# Mutations in a nanobody designed against an actinomycete zinc finger protein

The target was a zinc finger protein from Actinomycetes.

Target sequence: MADSRAPSHPQRWRKVSTWETVQVEDRRMCASCRTVVRSYTYRFHPADSPFYERCVWLSWCSGCRVYTGAMVNVPRDQVLPDALASLRPEERERLKASEIRLVEYLSSRPEDT

Starting nanobody, numbered sequentially along the chain: QVQLQESGGGLVQAGGSLRLSCAASGGTSSRPSMGWFRQAPGKEREFVAASRGSGSPRYYADSVRGRFTISRDNAKNTVYLEMNSLKPEDTAVYYCAASTGSGGPPGDPELVGFWGQGTQVTVSS

Predicted complex (target, then binder):
Amino acid sequence: MADSRAPSHPQRWRKVSTWETVQVEDRRMCASCRTVVRSYTYRFHPADSPFYERCVWLSWCSGCRVYTGAMVNVPRDQVLPDALASLRPEERERLKASEIRLVEYLSSRPEDT
Amino acid sequence: QVQLQESGGGLVQAGGSLRLSCAASGGTSSRPSMGWFRQAPGKEREFVAASRGSGSPRYYADSVRGRFTISRDNAKNTVYLEMNSLKPEDTAVYYCAASTGSGGPPGDPELVGFWGQGTQVTVSS
């Protein structure tokens, strides 16, 4: 008997090393729930830090509530889209200090924000 | 499906330069994020560099920052990896990688949608 009801609402995000994804036409999608895989890259260090170019890259599936992350270097002259631009400094730093809170915040917003 | 064709690998002396190319074909009209991974014998495949479909942002591993430059020719759907100041430690098979849609640069090889066949780069001391 196939039970098509997974836990109805995963309540917490889980950090995983990876998960199964599939390519459907022009979109990368989660194999389990078919939600489009999203990503976000952000500056973690202050602009005057020698480590400013070391950025955090996150990728996630909102349907399964799993995410992964890595460190990547982005040259300091490159402009990264900033999904947190409208937030007050304290909230920006709070979100950037917690990958789970940041992914939860981004997942609740339209993809192209 | 997207097909990736690498070229430009070879043997070079330490301190030398090499330029890799990777052309993408067979996909839809979207311009994929494209990049490079490498795998040395006995090591796991590691991220090297990537460029989003628009050509920006560009991302680099720490080990190649300042020495390698990724660029792309949007008209040809081709990315290039200019490798300067090569070291013996850069010896590896270099794989072109592509992801389409909202997936970011290929930071994790298991999230990469498409792989090339690889091109050998050997840096002699």

All structures and outcomes reported here were predicted by a structural model and, however plausible, have not been verified by measurement.

1. Gly107 to Pro, in the binder's CDR3 loop, was favored by the calculation. The glycine had only grazed target Trp57, whereas the proline ring rested against Trp57, Ala70 and Val72, a nonpolar patch on the target's strands. Binder Asp62 also gained a contact with target Met71. Proline probably helped by covering this patch, and perhaps by stiffening the loop. The candidate became the parent, the design on which further mutations were made.

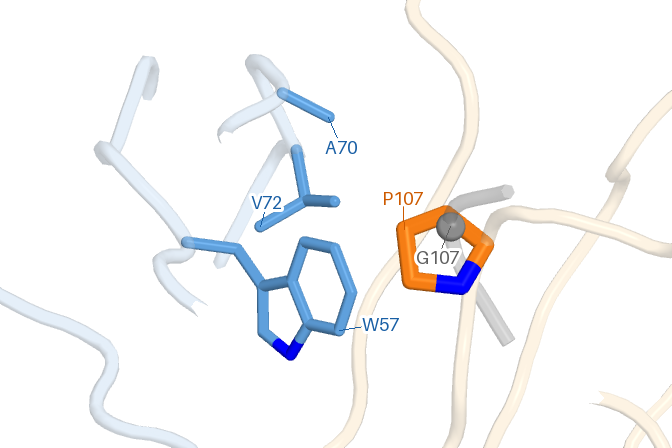
Gly107 to Pro beside target Trp57, Ala70 and Val72, with the old side chain in gray, the new one in orange and target residues in blue. Throughout, dashed lines are the polar contacts of just the one model drawn; the description keeps to bonds found in a majority of the models.

2. Leu111 to Asp, in CDR3, was strongly disfavored, and the parent was kept. Leucine had lain against target Thr21, but aspartate found no lasting partner. Among other changes, binder Pro107 lost target Val72, and binder Asp108 lost its hydrogen bond to target Thr18. A short, charged side chain is costly to remove from water and was probably a poor substitute for leucine's nonpolar surface.

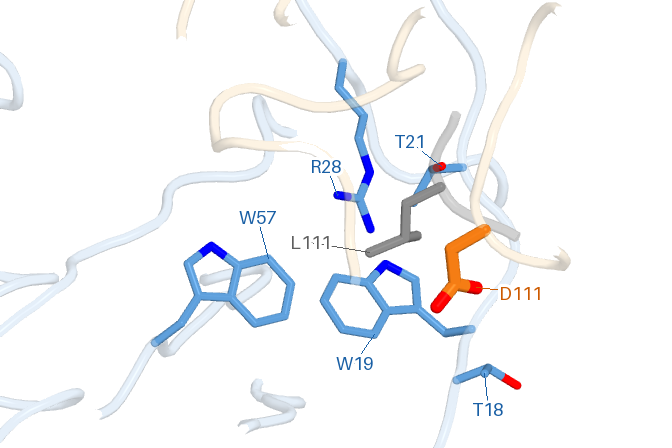
Leu111 to Asp, with target Thr18, Trp19, Thr21, Arg28 and Trp57.

3. Pro106 to Phe was combined with Leu111 to Asp, and the calculation strongly disfavored the pair. In the parent, which was retained, these CDR3 residues had met target Trp57 and Thr21, respectively. The candidate could not be placed reliably on the target, so its contacts could not be read. Since the aspartate had already done badly alone, the result said little about the phenylalanine.

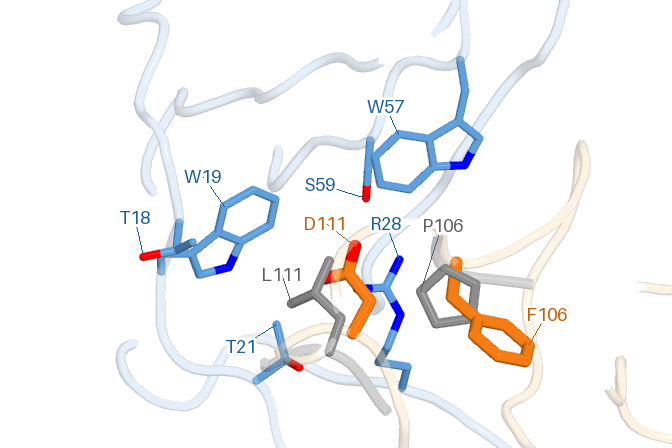
Pro106 to Phe and Leu111 to Asp, with target residues including Trp19, Thr21 and Trp57.

4. Gly103 to Tyr, in CDR3, was neither favored nor disfavored. The glycine backbone had formed a hydrogen bond with target Ser39, and the tyrosine leaned against that serine instead. One modest interaction appeared to have been traded for another, and the parent stayed in place.

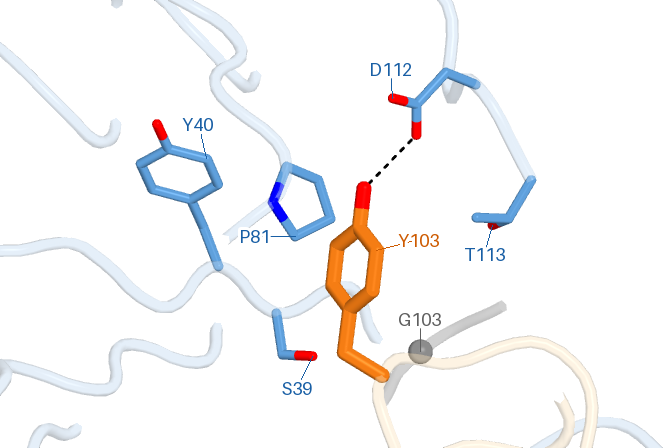
Gly103 to Tyr near target Ser39, Tyr40 and Pro81, with the old binder superimposed on the new pose.

5. The calculation was indifferent to Ser29 to Lys, in CDR1. Neither residue held a steady contact with the target, so the added positive charge formed no lasting salt bridge with nearby target Asp26. Binder Tyr59 and Leu111 lost their respective contacts with target Thr41 and Thr21, at no evident cost. The lysine was not carried forward.

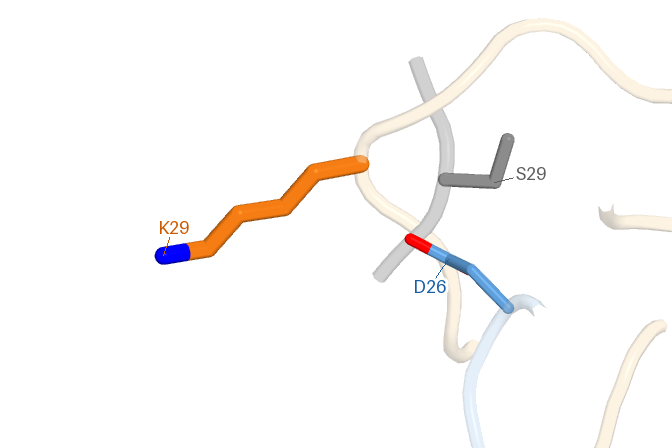
Ser29 to Lys, shown with target Asp26.

6. Ser102 to Val, in CDR3, was disfavored. The serine had made a hydrogen bond to target Glu111, while valine merely sat against that residue. Replacing a hydroxyl with a nonpolar group probably deprived the carboxylate of a partner, and a new contact between binder Leu111 and target Trp57 did not compensate. Serine was retained.

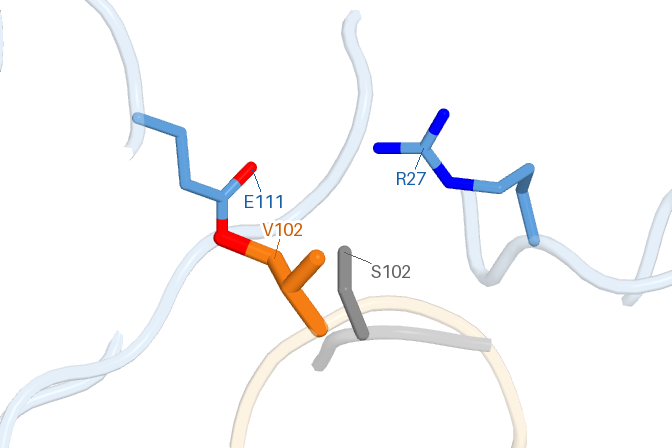
Ser102 to Val, with target Arg27 and Glu111.

7. Ser29 to Ile made no appreciable difference to the calculation. Unlike the serine, isoleucine reached target Asp26 from this CDR1 position. A hydrocarbon side chain offers little to a carboxylate, which may explain why the added contact brought no advantage. The parent was unchanged.

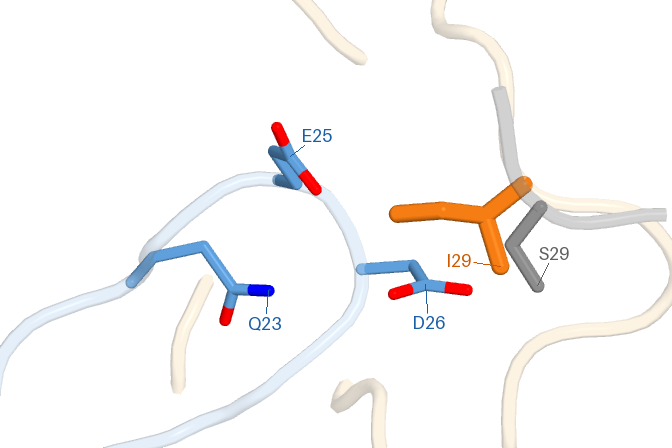
Ser29 to Ile, with target Gln23, Glu25 and Asp26.

8. Pro106 to Ile, in CDR3, came out about level with the parent and was not adopted. Proline had rested on target Trp57, which isoleucine only brushed, while binder Ser29 gained a hydrogen bond to target Asp26. These changes may have offset each other, or both may have been minor.

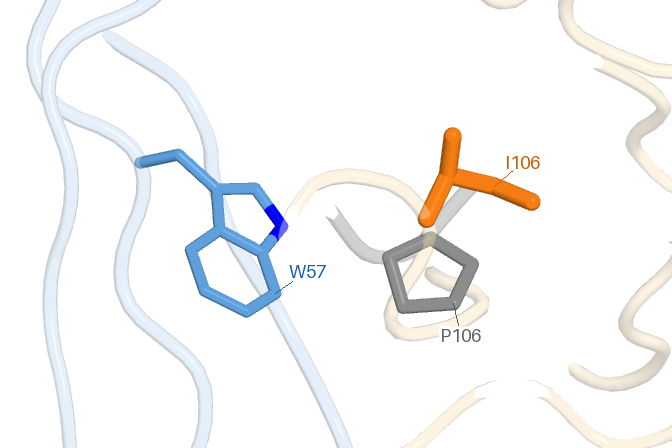
Pro106 to Ile beside target Trp57.

9. Gly104 to Pro and Val112 to Tyr, made together in CDR3, were favored by the calculation. Where glycine had scarcely reached target Ser39, proline settled against target Ser39, Tyr40, Thr41 and Trp57. Valine had lacked a steady partner, and tyrosine only skimmed target Arg28. Elsewhere, binder Leu111 gained target Trp57, and binder Tyr59 exchanged target Val72 for Leu80. The new packing centered on the proline, but neither mutation was tested alone, so the credit could not be divided. Both passed into the new parent.

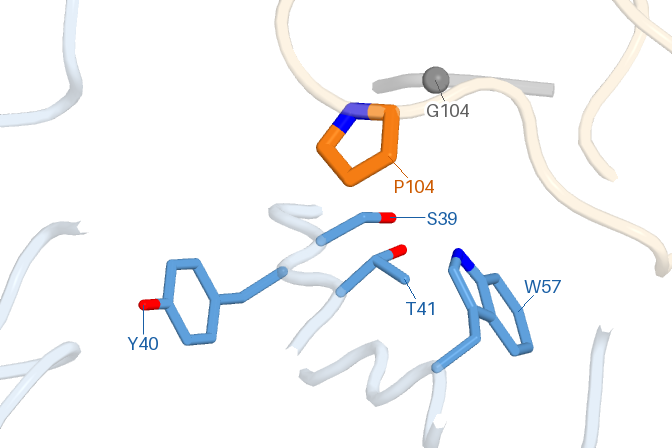
Gly104 to Pro, with target Ser39, Tyr40, Thr41 and Trp57.

10. Gly103 to Tyr, repeated on this parent, was strongly disfavored. Glycine had lightly touched target Ser39, and tyrosine made only glancing contacts with target Ser39, Tyr40, Pro81, Glu111 and Asp112. Its neighbors in the binder suffered: Ser102 lost its hydrogen bond to target Glu111, and Pro104 came away from target Thr41 and Trp57. The same mutation had been neutral in candidate 4, which suggested that the loop could no longer accommodate it once the adjacent residue was a rigid proline. Glycine was kept.

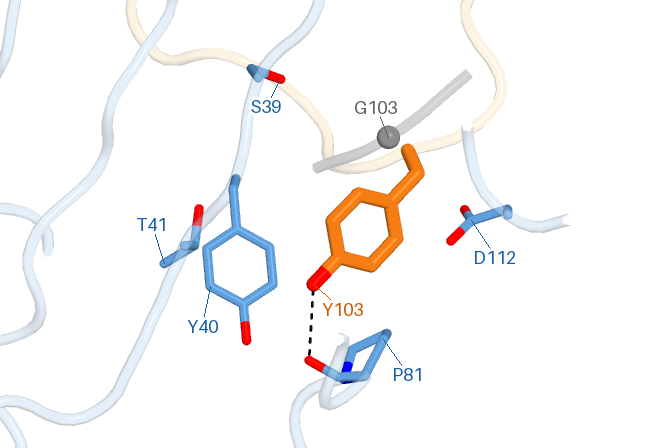
Gly103 to Tyr, with target Ser39, Tyr40, Thr41, Pro81 and Asp112.

11. Pro106 to Phe, this time alone, was disfavored by a wide margin and discarded. Despite its size, phenylalanine made only marginal contact with target Trp57, against which proline had fitted. Binder Thr100 shifted its hydrogen bond from the backbone of target Asp26 to that of Glu25, and binder Tyr59 lost target Leu80. Isoleucine had also loosened the Trp57 contact, without penalty on an earlier parent, so the likelier difficulty was fitting a bulky ring into this proline-rich loop.

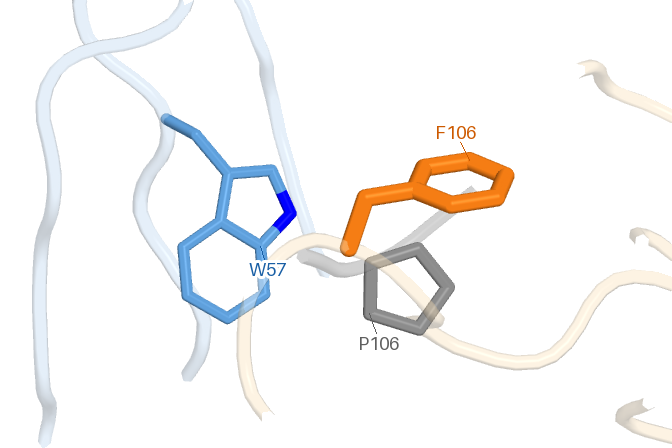
Pro106 to Phe beside target Trp57.

12. The calculation favored Gly113 to Asp, in CDR3. Glycine had been at the edge of contact with target Gln23 and Arg28, whereas aspartate lay against the glutamine and formed a salt bridge with the arginine. Among the accompanying shifts, binder Pro104 met target Arg28, and binder Thr100 gave up target Asp26 while gaining a backbone hydrogen bond to target Gln23. The pairing of opposite charges was the most plausible source of the gain, and this candidate became the parent.

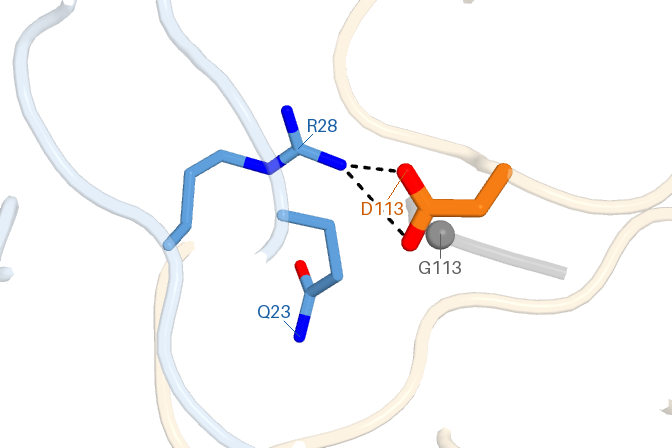
Gly113 to Asp, with target Gln23 and Arg28.

13. Pro107 to Val was heavily disfavored, and the parent stood. Proline had covered target Trp57, Ala70 and Val72, but the valine candidate had no dependable predicted placement, leaving no contacts to explain the result. Valine is also small and nonpolar, so proline's ring shape or its restraint of the CDR3 backbone probably mattered beyond simple hydrophobicity.

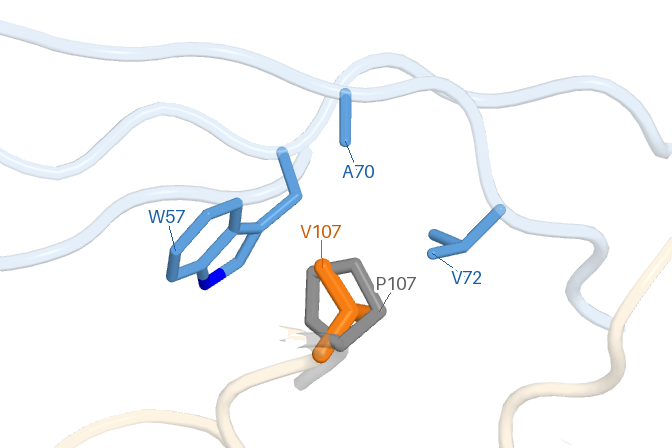
Pro107 to Val near target Trp57, Ala70 and Val72, with the candidate superimposed on the earlier design's pose.

14. Leu111 to Phe was favored. In this parent, leucine had contacted target Arg28 and Trp57 and made a backbone hydrogen bond to Arg28. Phenylalanine preserved these interactions and extended to target Trp19 and Thr21, while binder Asp108 gained a hydrogen bond to target Thr18. A broad aromatic ring probably suited a site lined by tryptophans and an arginine, consistent with the poor showing of aspartate here. The mutation was carried into the parent.

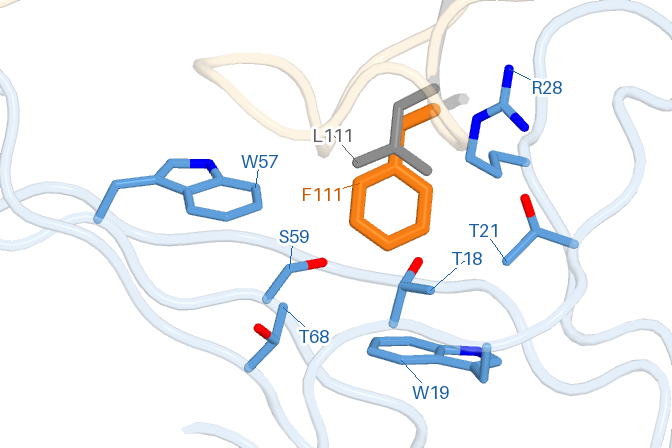
Leu111 to Phe among target residues including Trp19, Thr21, Arg28 and Trp57.

15. Thr100 to Arg together with Phe111 to Leu, both in CDR3, was disfavored by the calculation. Threonine's hydrogen bonds to target Gln23 gave way to simple contact of arginine with target Gln23 and Glu25, without a salt bridge. Leucine kept most of phenylalanine's partners but lost target Trp19. Hydrogen bonds from binder Pro105 to target Trp57 and from binder Asp108 to target Thr18 also disappeared. Reversing the preceding gain could alone have explained the outcome, so the arginine's effect remained uncertain. Neither mutation was kept.

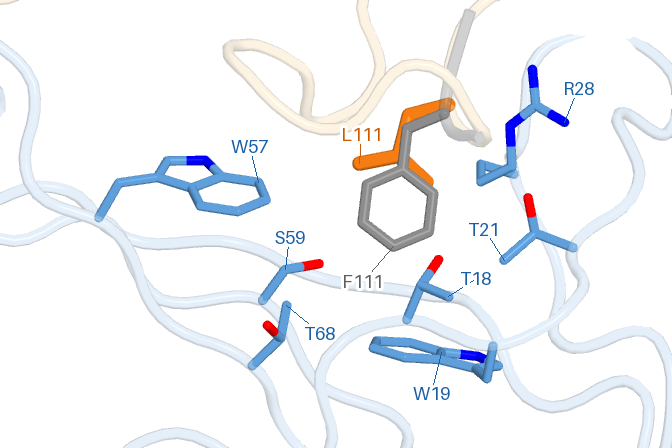
Phe111 to Leu, with target residues including Thr18, Trp19, Thr21, Arg28 and Trp57.

16. Asp113 to Gln was strongly disfavored. Glutamine still lay against target Gln23, but its neutral amide could not sustain the salt bridge with target Arg28. Binder Pro104 also lost that arginine, and hydrogen bonds from binder Arg52 to target Ser39 and from the binder's Thr100 backbone to target Gln23 were broken. Together with candidate 12, this suggested that charge mattered more than simply filling the position. The parent kept its aspartate.

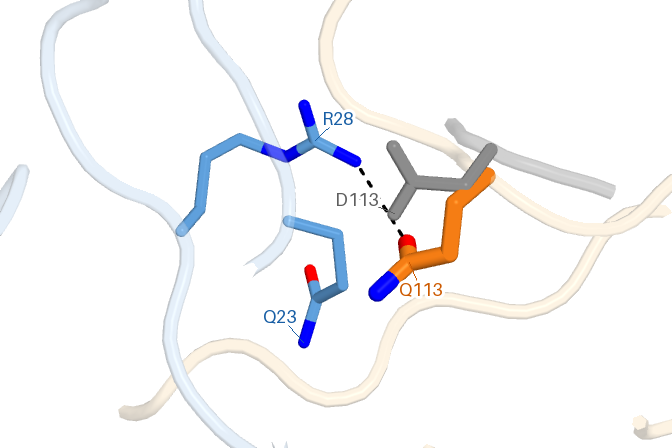
Asp113 to Gln, with target Gln23 and Arg28.

17. Glu110 to Asp, in CDR3, left the calculation essentially unmoved. Glutamate had made fleeting contacts with target Thr18 through Thr21 and with Arg28, whereas the shorter aspartate settled against Thr18 and formed a hydrogen bond to it. That bond may have done little more than replace one with water. The parent was retained.

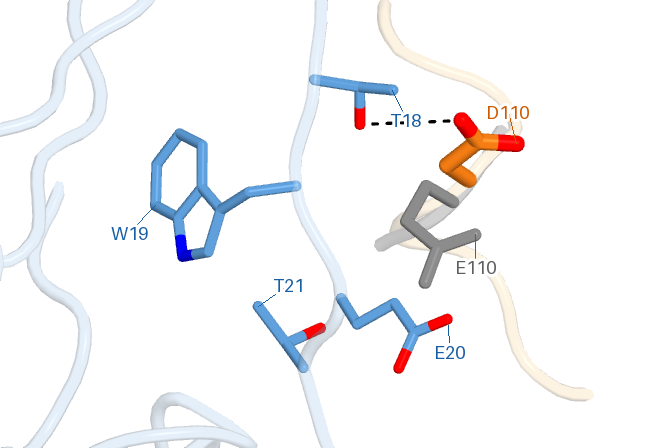
Glu110 to Asp, with target Thr18, Trp19, Glu20 and Thr21.

The best design overall was candidate 14, which carried Gly104 to Pro, Gly107 to Pro, Leu111 to Phe, Val112 to Tyr and Gly113 to Asp. The calculation strongly favored it over the starting nanobody, and its interface was predicted with confidence.

Final sequence: QVQLQESGGGLVQAGGSLRLSCAASGGTSSRPSMGWFRQAPGKEREFVAASRGSGSPRYYADSVRGRFTISRDNAKNTVYLEMNSLKPEDTAVYYCAASTGSGPPPPDPEFYDFWGQGTQVTVSS

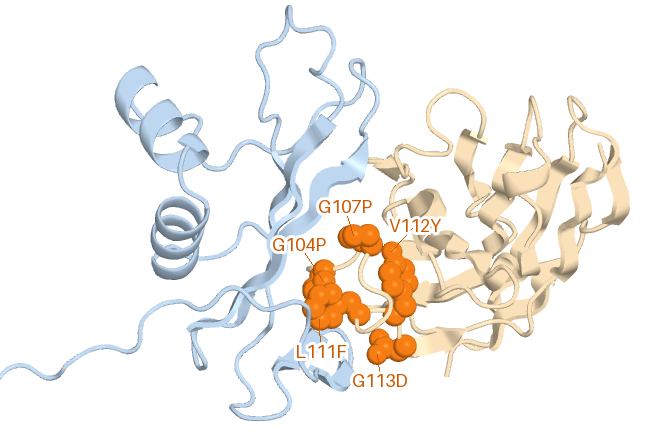
The final complex, with the target in pale blue, the binder in pale orange and the side chains that differ from the start as orange spheres.

Against this target, the predictions favored a CDR3 fitted closely around target Trp57 and Arg28. Binder prolines 104 to 107 all engaged Trp57, through packing or backbone hydrogen bonds, and Pro107 also covered target Ala70 and Val72. Proline was preferred to glycine or valine at binder position 107, while Pro104 was favored jointly with Tyr112, which held no steady contact in the final model. Binder position 111 did best with an aromatic ring, position 113 with a carboxylate facing target Arg28, and position 102 with serine rather than valine.

The rest of the modelled interface included binder Ser30 at target Asp26, binder Thr100 at target Gln23, and binder Tyr59 across target Thr41, Val72 and Val74. The nanobody's framework contributed a backbone pairing of Tyr60 with target Asn73 and a salt bridge from Arg65 to target Glu53. None of these positions was varied alone, so their preferences remained open.

The predictions argued against aspartate at binder position 111, loss of the charge at 113, and bulky aromatic residues at 103 or 106 in the proline-rich loop. The mutations tried at binder positions 29 and 110 offered no computed advantage, even when they added a contact.